Mutations in a minibinder against AP-4-A phosphorylase

The surface this binder covers on AP-4-A phosphorylase from Campylobacterales is made largely of loops, with aromatic rings and prolines set among exposed backbone groups. The binder, 64 residues long, lays two helices across it. All structures here are computed, and every change in binding is a prediction rather than a measurement.

Target sequence: MQTMHQTLYKSLNMEHLYAPWRYTYVKDEKIDTCVFCHILRNKNDEKYEVLFSDELCFVVMNKYPYSPGHIMVVPNFHTANIEDLEDEVWQRVSKRVKQGVKLLKTIMPCEGVNIGMNLGKAAGAGIEEHVHYHLLPRWIGDTNFISTLGGTRVYPADFEEIFKKLKSSSKDFFL

Starting binder: MKSDLTDEQFKKLIKHLENQLKFYQYYEGKAKEDNHPMAEEYKAQIKQTKASLKMAIELRRANQ

Computed backbone of the complex, before any changes:
């Protein structure tokens, strides 16, 4: 049941409810397909913060990061199921994940990286229709204050510049 | 309540928590502007981080 769509809920389909404001309008146009496919078609527009792209996949900043430097590795091929990916695509995505970890550990720098996928809504996927890896930078003590008392690293302050730092270094890591 | 932490260690802890708070506040603002569900997650993190920051400041004062 949609709170902002109470009386005329039937005028909106479920696709519209999932996209922000029921029909995602990126400021200038409606996204009428997958967000990742839209980003791929517009990969040279800096507002999407694509770090790297090749013929099989791309690397992009998460727009709503869980920690500074949260990036994603996304196959160009649109599928909800990793088992649909050709082996070459899966292998390339895996290679870019490994390179992304090195980028993050070197440039942030961070002390650790969580990597993984959320496959399907039941697993917590925000965008279930197009599989993607998350790479989430971590610092010792970033999860609770007691660990921080024992740690030595301070959470980064320059998060607004992270895209620029990662972008400027990306060609040295995604070889 | 007395701790073994030095004043410099408290300063580092407080700076760490301040940076975390700024991060969550910045992205809560962006998520709210976009009507994105992550706004609620950032809000929860802000509340938790503010509580930790208050506690760290109080512990530093008690240790002086």
């Amino acid at each position: 049941m949609q709170t902002m769509h109470q009386t005329l809920y039937k005028s909106l389909n479920m696709e519209h409810l999932y996209a922000p404001w029921r029909y995602t309008y990126v400021k200038d146009e409606k996204i009428d397909t997958c967000v990742f496919c839209h980003i791929l078609r517009n990969k040279n527009d800096e507002k999407y913060e694509v770090l790297f792209s090749d013929e099989l996949c791309f690397v992009v900043m998460n727009k709503y990061p869980y920690s500074p430097g949260h990036i994603m590795v996304v196959p160009n091929f649109h599928t909800a199921n990793i088992e649909d990916l050709e082996d070459e695509v899966w292998q390339r995505v895996s290679k870019r994940v490994k390179q992304g970890v090195k980028l993050l550990k070197t440039i942030m720098p961070c002390e650790g990286v969580n990597i993984g996928m959320n496959l399907g809504k039941a697993a917590g996927a925000g965008i279930e229709e197009h599989v993607h890896y998350h790479l989430l930078p971590r610092w010792i003590g970033d999860t609770n204050f007691i660990s921080t008392l024992g740690g030595t690293r301070v959470y980064p302050a320059d998060f607004e510049e992270i895209f620029k730092k990662l972008k400027s270094s990306s060609k040295d890591f995604f070889l | 309540m007395k701790s073994d932490l030095t004043d410099e260690q408290f300063k580092k802890l407080i700076k760490h928590l301040e940076n975390q708070l700024k991060f969550y506040q910045y992205y809560e603002g962006k998520a709210k502007e976009d009507n994105h569900p992550m706004a609620e997650e950032y809000k929860a993190q802000i509340k938790q981080t503010k509580a930790s920051l208050k506690m760290a400041i109080e512990l530093r004062r008690a240790n002086q």

The binder's first helix runs from target Phe145 past Tyr155 to the loop spanning Tyr64 to Pro68, and its second helix returns toward Phe145. Each variant is made from, and compared with, the best binder so far, the parent sequence.

Phenylalanine in place of His16, in the first helix, is predicted to be beneficial. The histidine lies against target Thr148, Val154 and Tyr155 and hydrogen bonds to the Tyr155 backbone. With phenylalanine the binder shifts, and the ring meets target Trp139, Gly141, Asp142 and Tyr155. Nonpolar packing among these aromatics seems worth more than the lost bond, and Phe16 is kept.

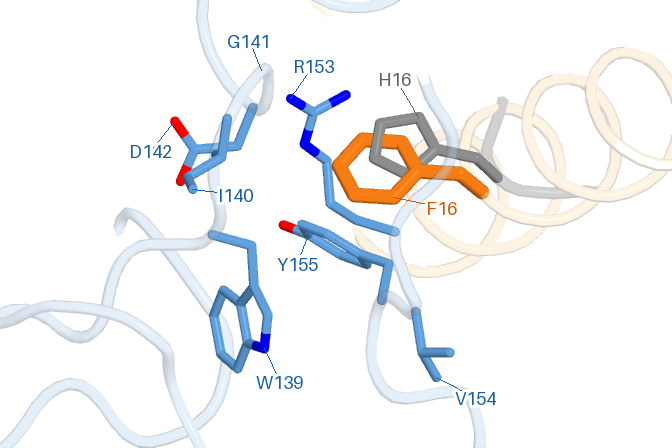
Phenylalanine (orange) in place of His16 (gray), with target residues including Trp139 and Tyr155 in blue. Each close-up shows one of several predicted models, with close polar atoms joined by dashes; the text goes by what most predictions agree on, which may be fewer bonds.

Glycine in place of Asn19, a turn further on, is predicted to be neutral. The asparagine bonds to the backbone of target Tyr155 and touches Ala157, whereas glycine only grazes Tyr155 and Phe159. The binder moves and picks up contacts with target Met4 and Leu8, which may compensate. The parent sequence stays.

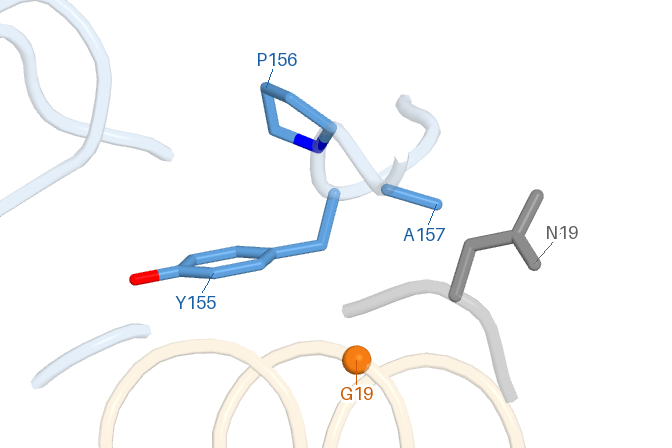
Glycine in place of Asn19, beside target Tyr155, Pro156 and Ala157.

In the second helix, asparagine in place of Ser52 is expected to make little difference. Either small polar side chain rests against target Phe145, and the mutation is not adopted.

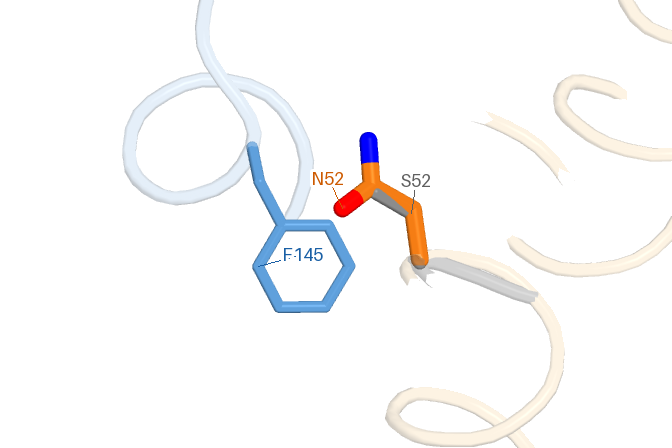
Asparagine in place of Ser52 near target Phe145, with the old binder laid onto the new pose.

Asparagine in place of Tyr42 is expected to hurt. From the second helix, the tyrosine leans on target Tyr64 and hydrogen bonds to the backbone of Tyr64 and Pro65. Asparagine is presumably too short to reach, and it holds no steady contact. The binder shifts, bringing its Glu41 against target Tyr66 without making up the loss.

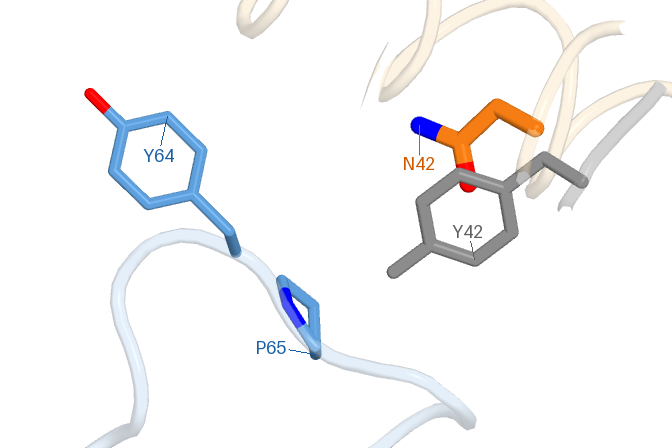
Asparagine in place of Tyr42, with target Tyr64 and Pro65.

Leucine in place of Phe23 is predicted to be severely damaging. This first-helix ring sits centrally, between target Pro65, Tyr66, Ser67 and Pro68 on one segment and Tyr155 and Phe159 on another. The variant cannot be placed reliably on the target, so its contacts are unknown, but a smaller, branched side chain plausibly fails to bridge the two.

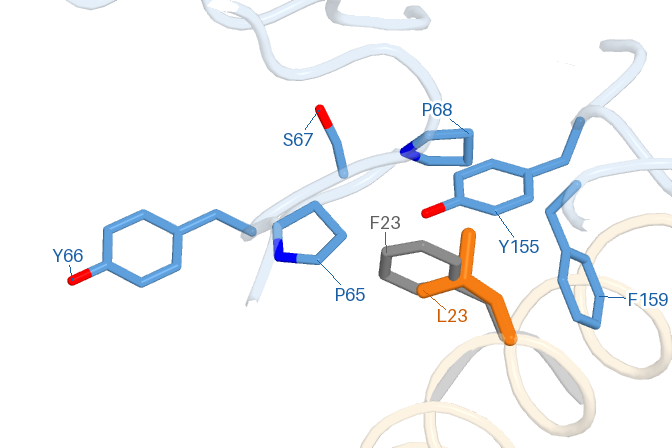
Leucine in place of Phe23, laid onto the earlier pose, among target Pro65 to Pro68, Tyr155 and Phe159.

With isoleucine in place of Tyr27, the predicted effect is deleterious. Both residues touch target Pro65, but the pose changes, parting binder Leu17 from target Phe145 and binder Asn19 from target Ala157. The tyrosine may help set the lie of the whole first helix, and it stays.

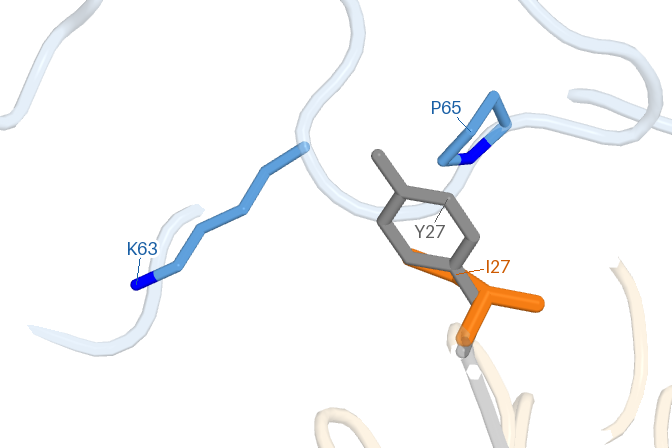
Isoleucine in place of Tyr27 near target Lys63 and Pro65, with the old binder laid onto the new pose.

Tyrosine in place of Leu17, in the first helix, is expected to help. It keeps the contact with target Phe145 and adds a hydrogen bond to the Ile146 backbone. As the binder resettles, its Leu5 reaches target Ser147 and its Gln20 presses against target Asp142, though its Asp34 loses a salt bridge to target Lys63. A longer, aromatic side chain probably suits Phe145 better, and Tyr17 joins the parent sequence.

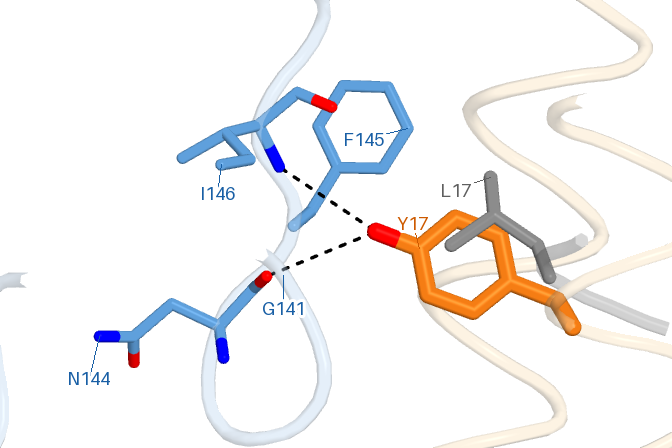
Tyrosine in place of Leu17, beside target Phe145 and Ile146.

On this background, glycine in place of Asn19 is predicted to be deleterious. The bond to the target Tyr155 backbone goes again, and now the new Tyr17 bond and the new Leu5 and Gln20 contacts go too, despite fresh contacts with target Thr148 and Thr152. Glycine may loosen the helix, at a cost that depends on the pose. Asn19 remains.

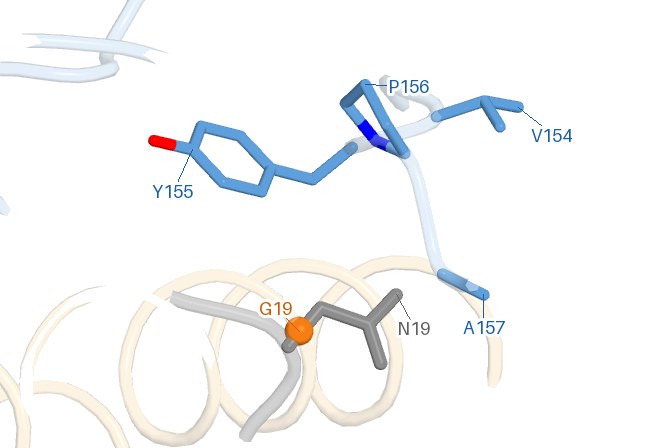
Glycine in place of Asn19, along target Val154 to Ala157.

A variant with glutamate in place of Gln9, lysine in place of Gln45 and asparagine in place of Ser52 is predicted to be advantageous. Position 9 gives up a glancing contact with target Leu149, position 45 has no steady partner before or after, and position 52 stays against target Phe145. The contacts do not explain the gain, and no single mutation can be credited. All three are carried forward.

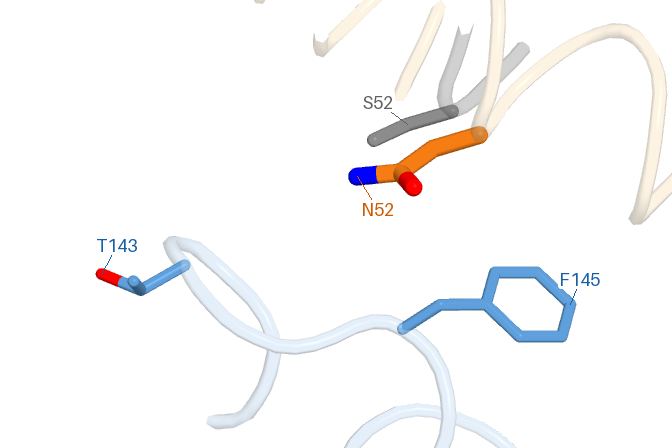
Asparagine in place of Ser52, with target Thr143 and Phe145.

Alanine in place of Glu40 is predicted to be tolerated, with no gain. Neither side chain engages the target steadily from this second-helix position, and the parent sequence is unchanged.

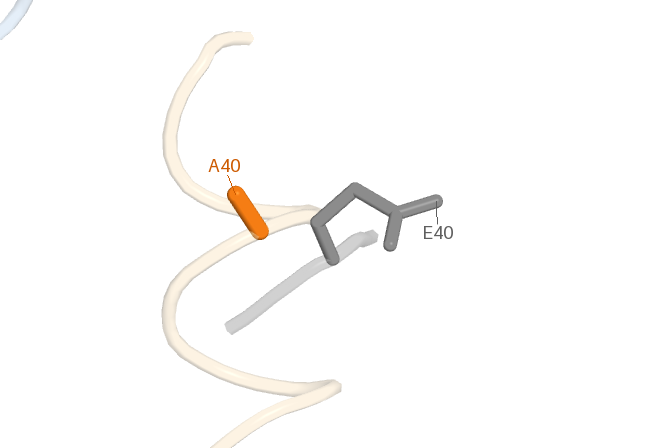
Alanine in place of Glu40, with no target residue close enough to draw.

Asparagine in place of Phe16 is expected to hurt badly. Much like the original histidine, it touches target Val154 and bonds to the Tyr155 backbone, giving up Trp139, Gly141, Asp142 and Arg153. Binder Leu5 also leaves target Leu149. A hydrogen bond again looks a poor exchange for the phenyl ring's packing.

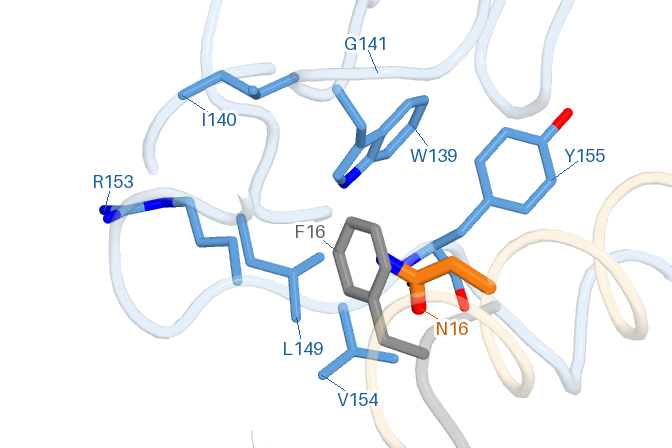
Asparagine in place of Phe16, near target Trp139, Arg153, Val154 and Tyr155.

For tryptophan in place of His36, in the loop between the helices, the predicted effect is strongly deleterious. The histidine fits against target Pro20 and Tyr64 and bonds to the Pro20 backbone. Tryptophan keeps both neighbours and adds target Tyr23, but the bond disappears and binder Met38 comes off target Tyr64. The indole may be too bulky here, and new bonds to the target Thr143 backbone do not rescue it.

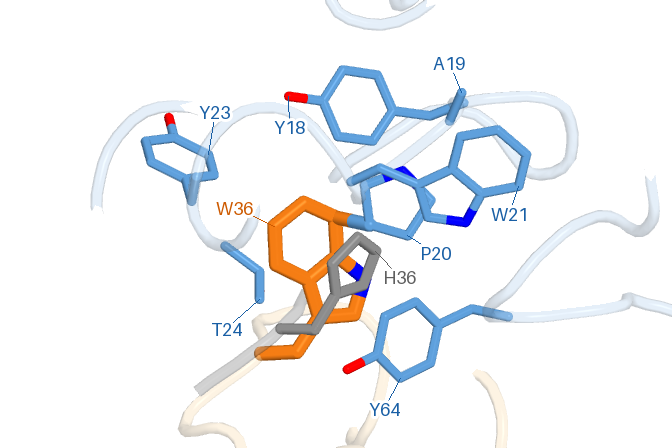
Tryptophan in place of His36, near target Pro20, Tyr23 and Tyr64.

Leucine in place of Tyr17, a reversion, is predicted to be damaging. The tyrosine lies against target Phe145, which leucine only brushes. Since this parent sequence shows no bond from Tyr17 to target Ile146, the tyrosine's advantage probably lies in its ring.

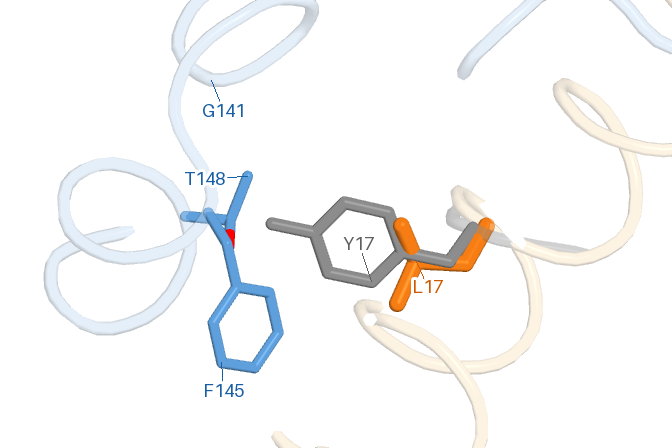
Leucine in place of Tyr17, with target Gly141, Phe145 and Thr148.

Tyrosine in place of Ala56, in the second helix, is expected to hurt a great deal. It retains alanine's contact with target Phe145 and reaches Ile146, bonding to its backbone. However, binder Tyr17 and Asn52 both lose Phe145, and Tyr17 bonds to the target Asn144 backbone instead. The extra ring appears to crowd an already occupied site.

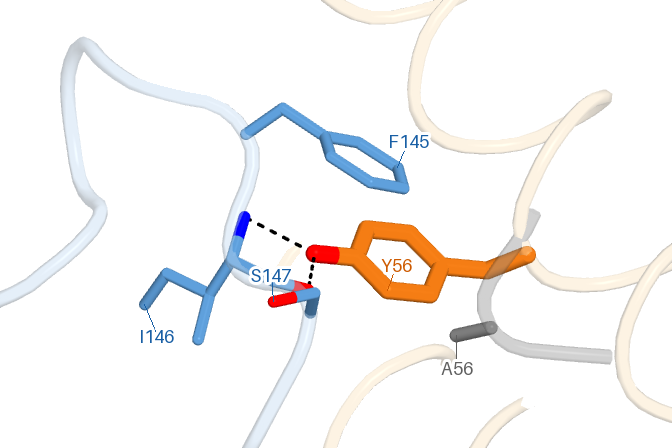
Tyrosine in place of Ala56, beside target Phe145, Ile146 and Ser147.

Histidine in place of Phe23 is predicted to be highly deleterious. It bonds to the backbone of target Tyr66 and still touches Ser67, Pro68 and Tyr155, but packing against Pro65, Tyr66 and Phe159 is lost. Taken with the leucine variant, this suggests that the site needs both the size of a phenyl ring and its nonpolar character.

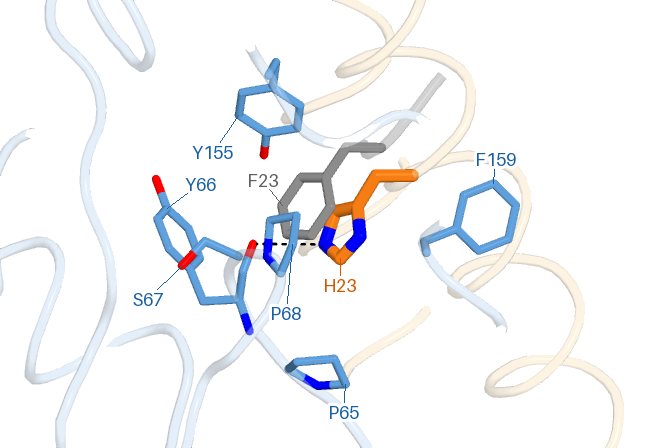
Histidine in place of Phe23, among target Pro65 to Pro68, Tyr155 and Phe159.

Together, leucine in place of Met1, asparagine in place of Asp4 and glycine in place of Asn19 are expected to hurt. Positions 1 and 4, in the N-terminal loop, make no lasting target contact in either form. Glycine forfeits the bond to target Tyr155 and the contact with Ala157, and binder Ala56 leaves target Phe145. The glycine is a plausible cause, though this variant does not isolate it. None of the three is kept.

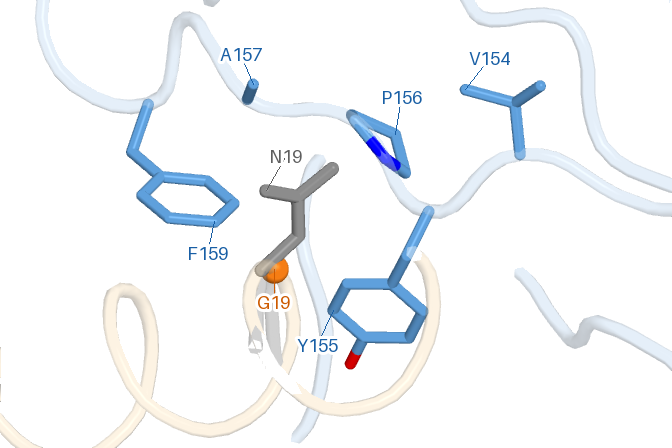
Glycine in place of Asn19, near target Tyr155, Ala157 and Phe159.

Histidine in place of Phe16, another reversion, is predicted to be damaging. It returns to target Val154 and the Tyr155 backbone, abandoning the Trp139 patch. Binder Lys12 and Lys15 gain target Val154, while binder Lys22 loses target Phe159. This supports the inference that a nonpolar ring suits position 16.

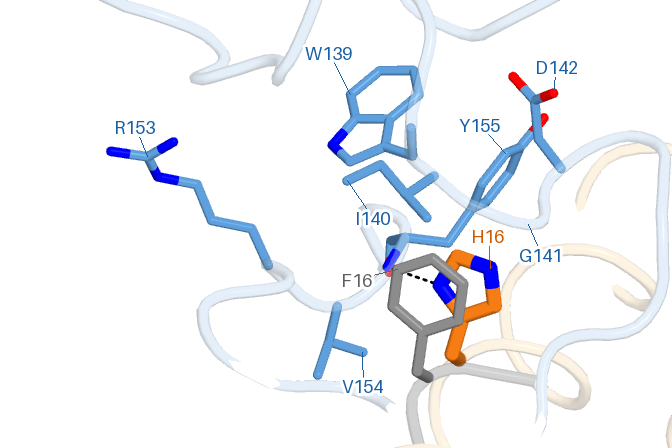
Histidine in place of Phe16, with target Trp139 to Asp142 and Arg153 to Tyr155.

The best design overall therefore differs from the start by Glu9, Phe16, Tyr17, Lys45 and Asn52. It is predicted to bind far better than the starting binder, with moderate confidence in the modelled interface.

Final binder: MKSDLTDEEFKKLIKFYENQLKFYQYYEGKAKEDNHPMAEEYKAKIKQTKANLKMAIELRRANQ

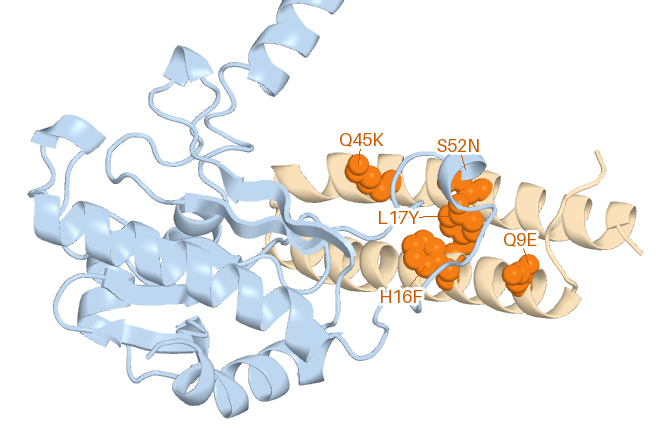
The final complex, with the target pale blue, the binder pale orange and the side chains that differ from the start as orange spheres.

Against this target, the predictions favor an aromatic face on the binder's first helix: Phe23 between the target's Pro65 loop and Tyr155, Phe16 against target Trp139, Tyr17 on target Phe145, and Tyr27 by target Pro65. Around that face they favor side chains that reach the target's backbone, with binder Tyr42 bonding to Tyr64 and Pro65, binder His36 to Pro20 and, less consistently, binder Asn19 to Tyr155. They argue against polar residues at binder positions 16 and 23, even ones that gain a hydrogen bond, and against aliphatic replacements at 17, 23 and 27. Also disfavored are a short side chain at 42, glycine at 19, and added bulk at 36 or 56, where new contacts come at the expense of existing ones.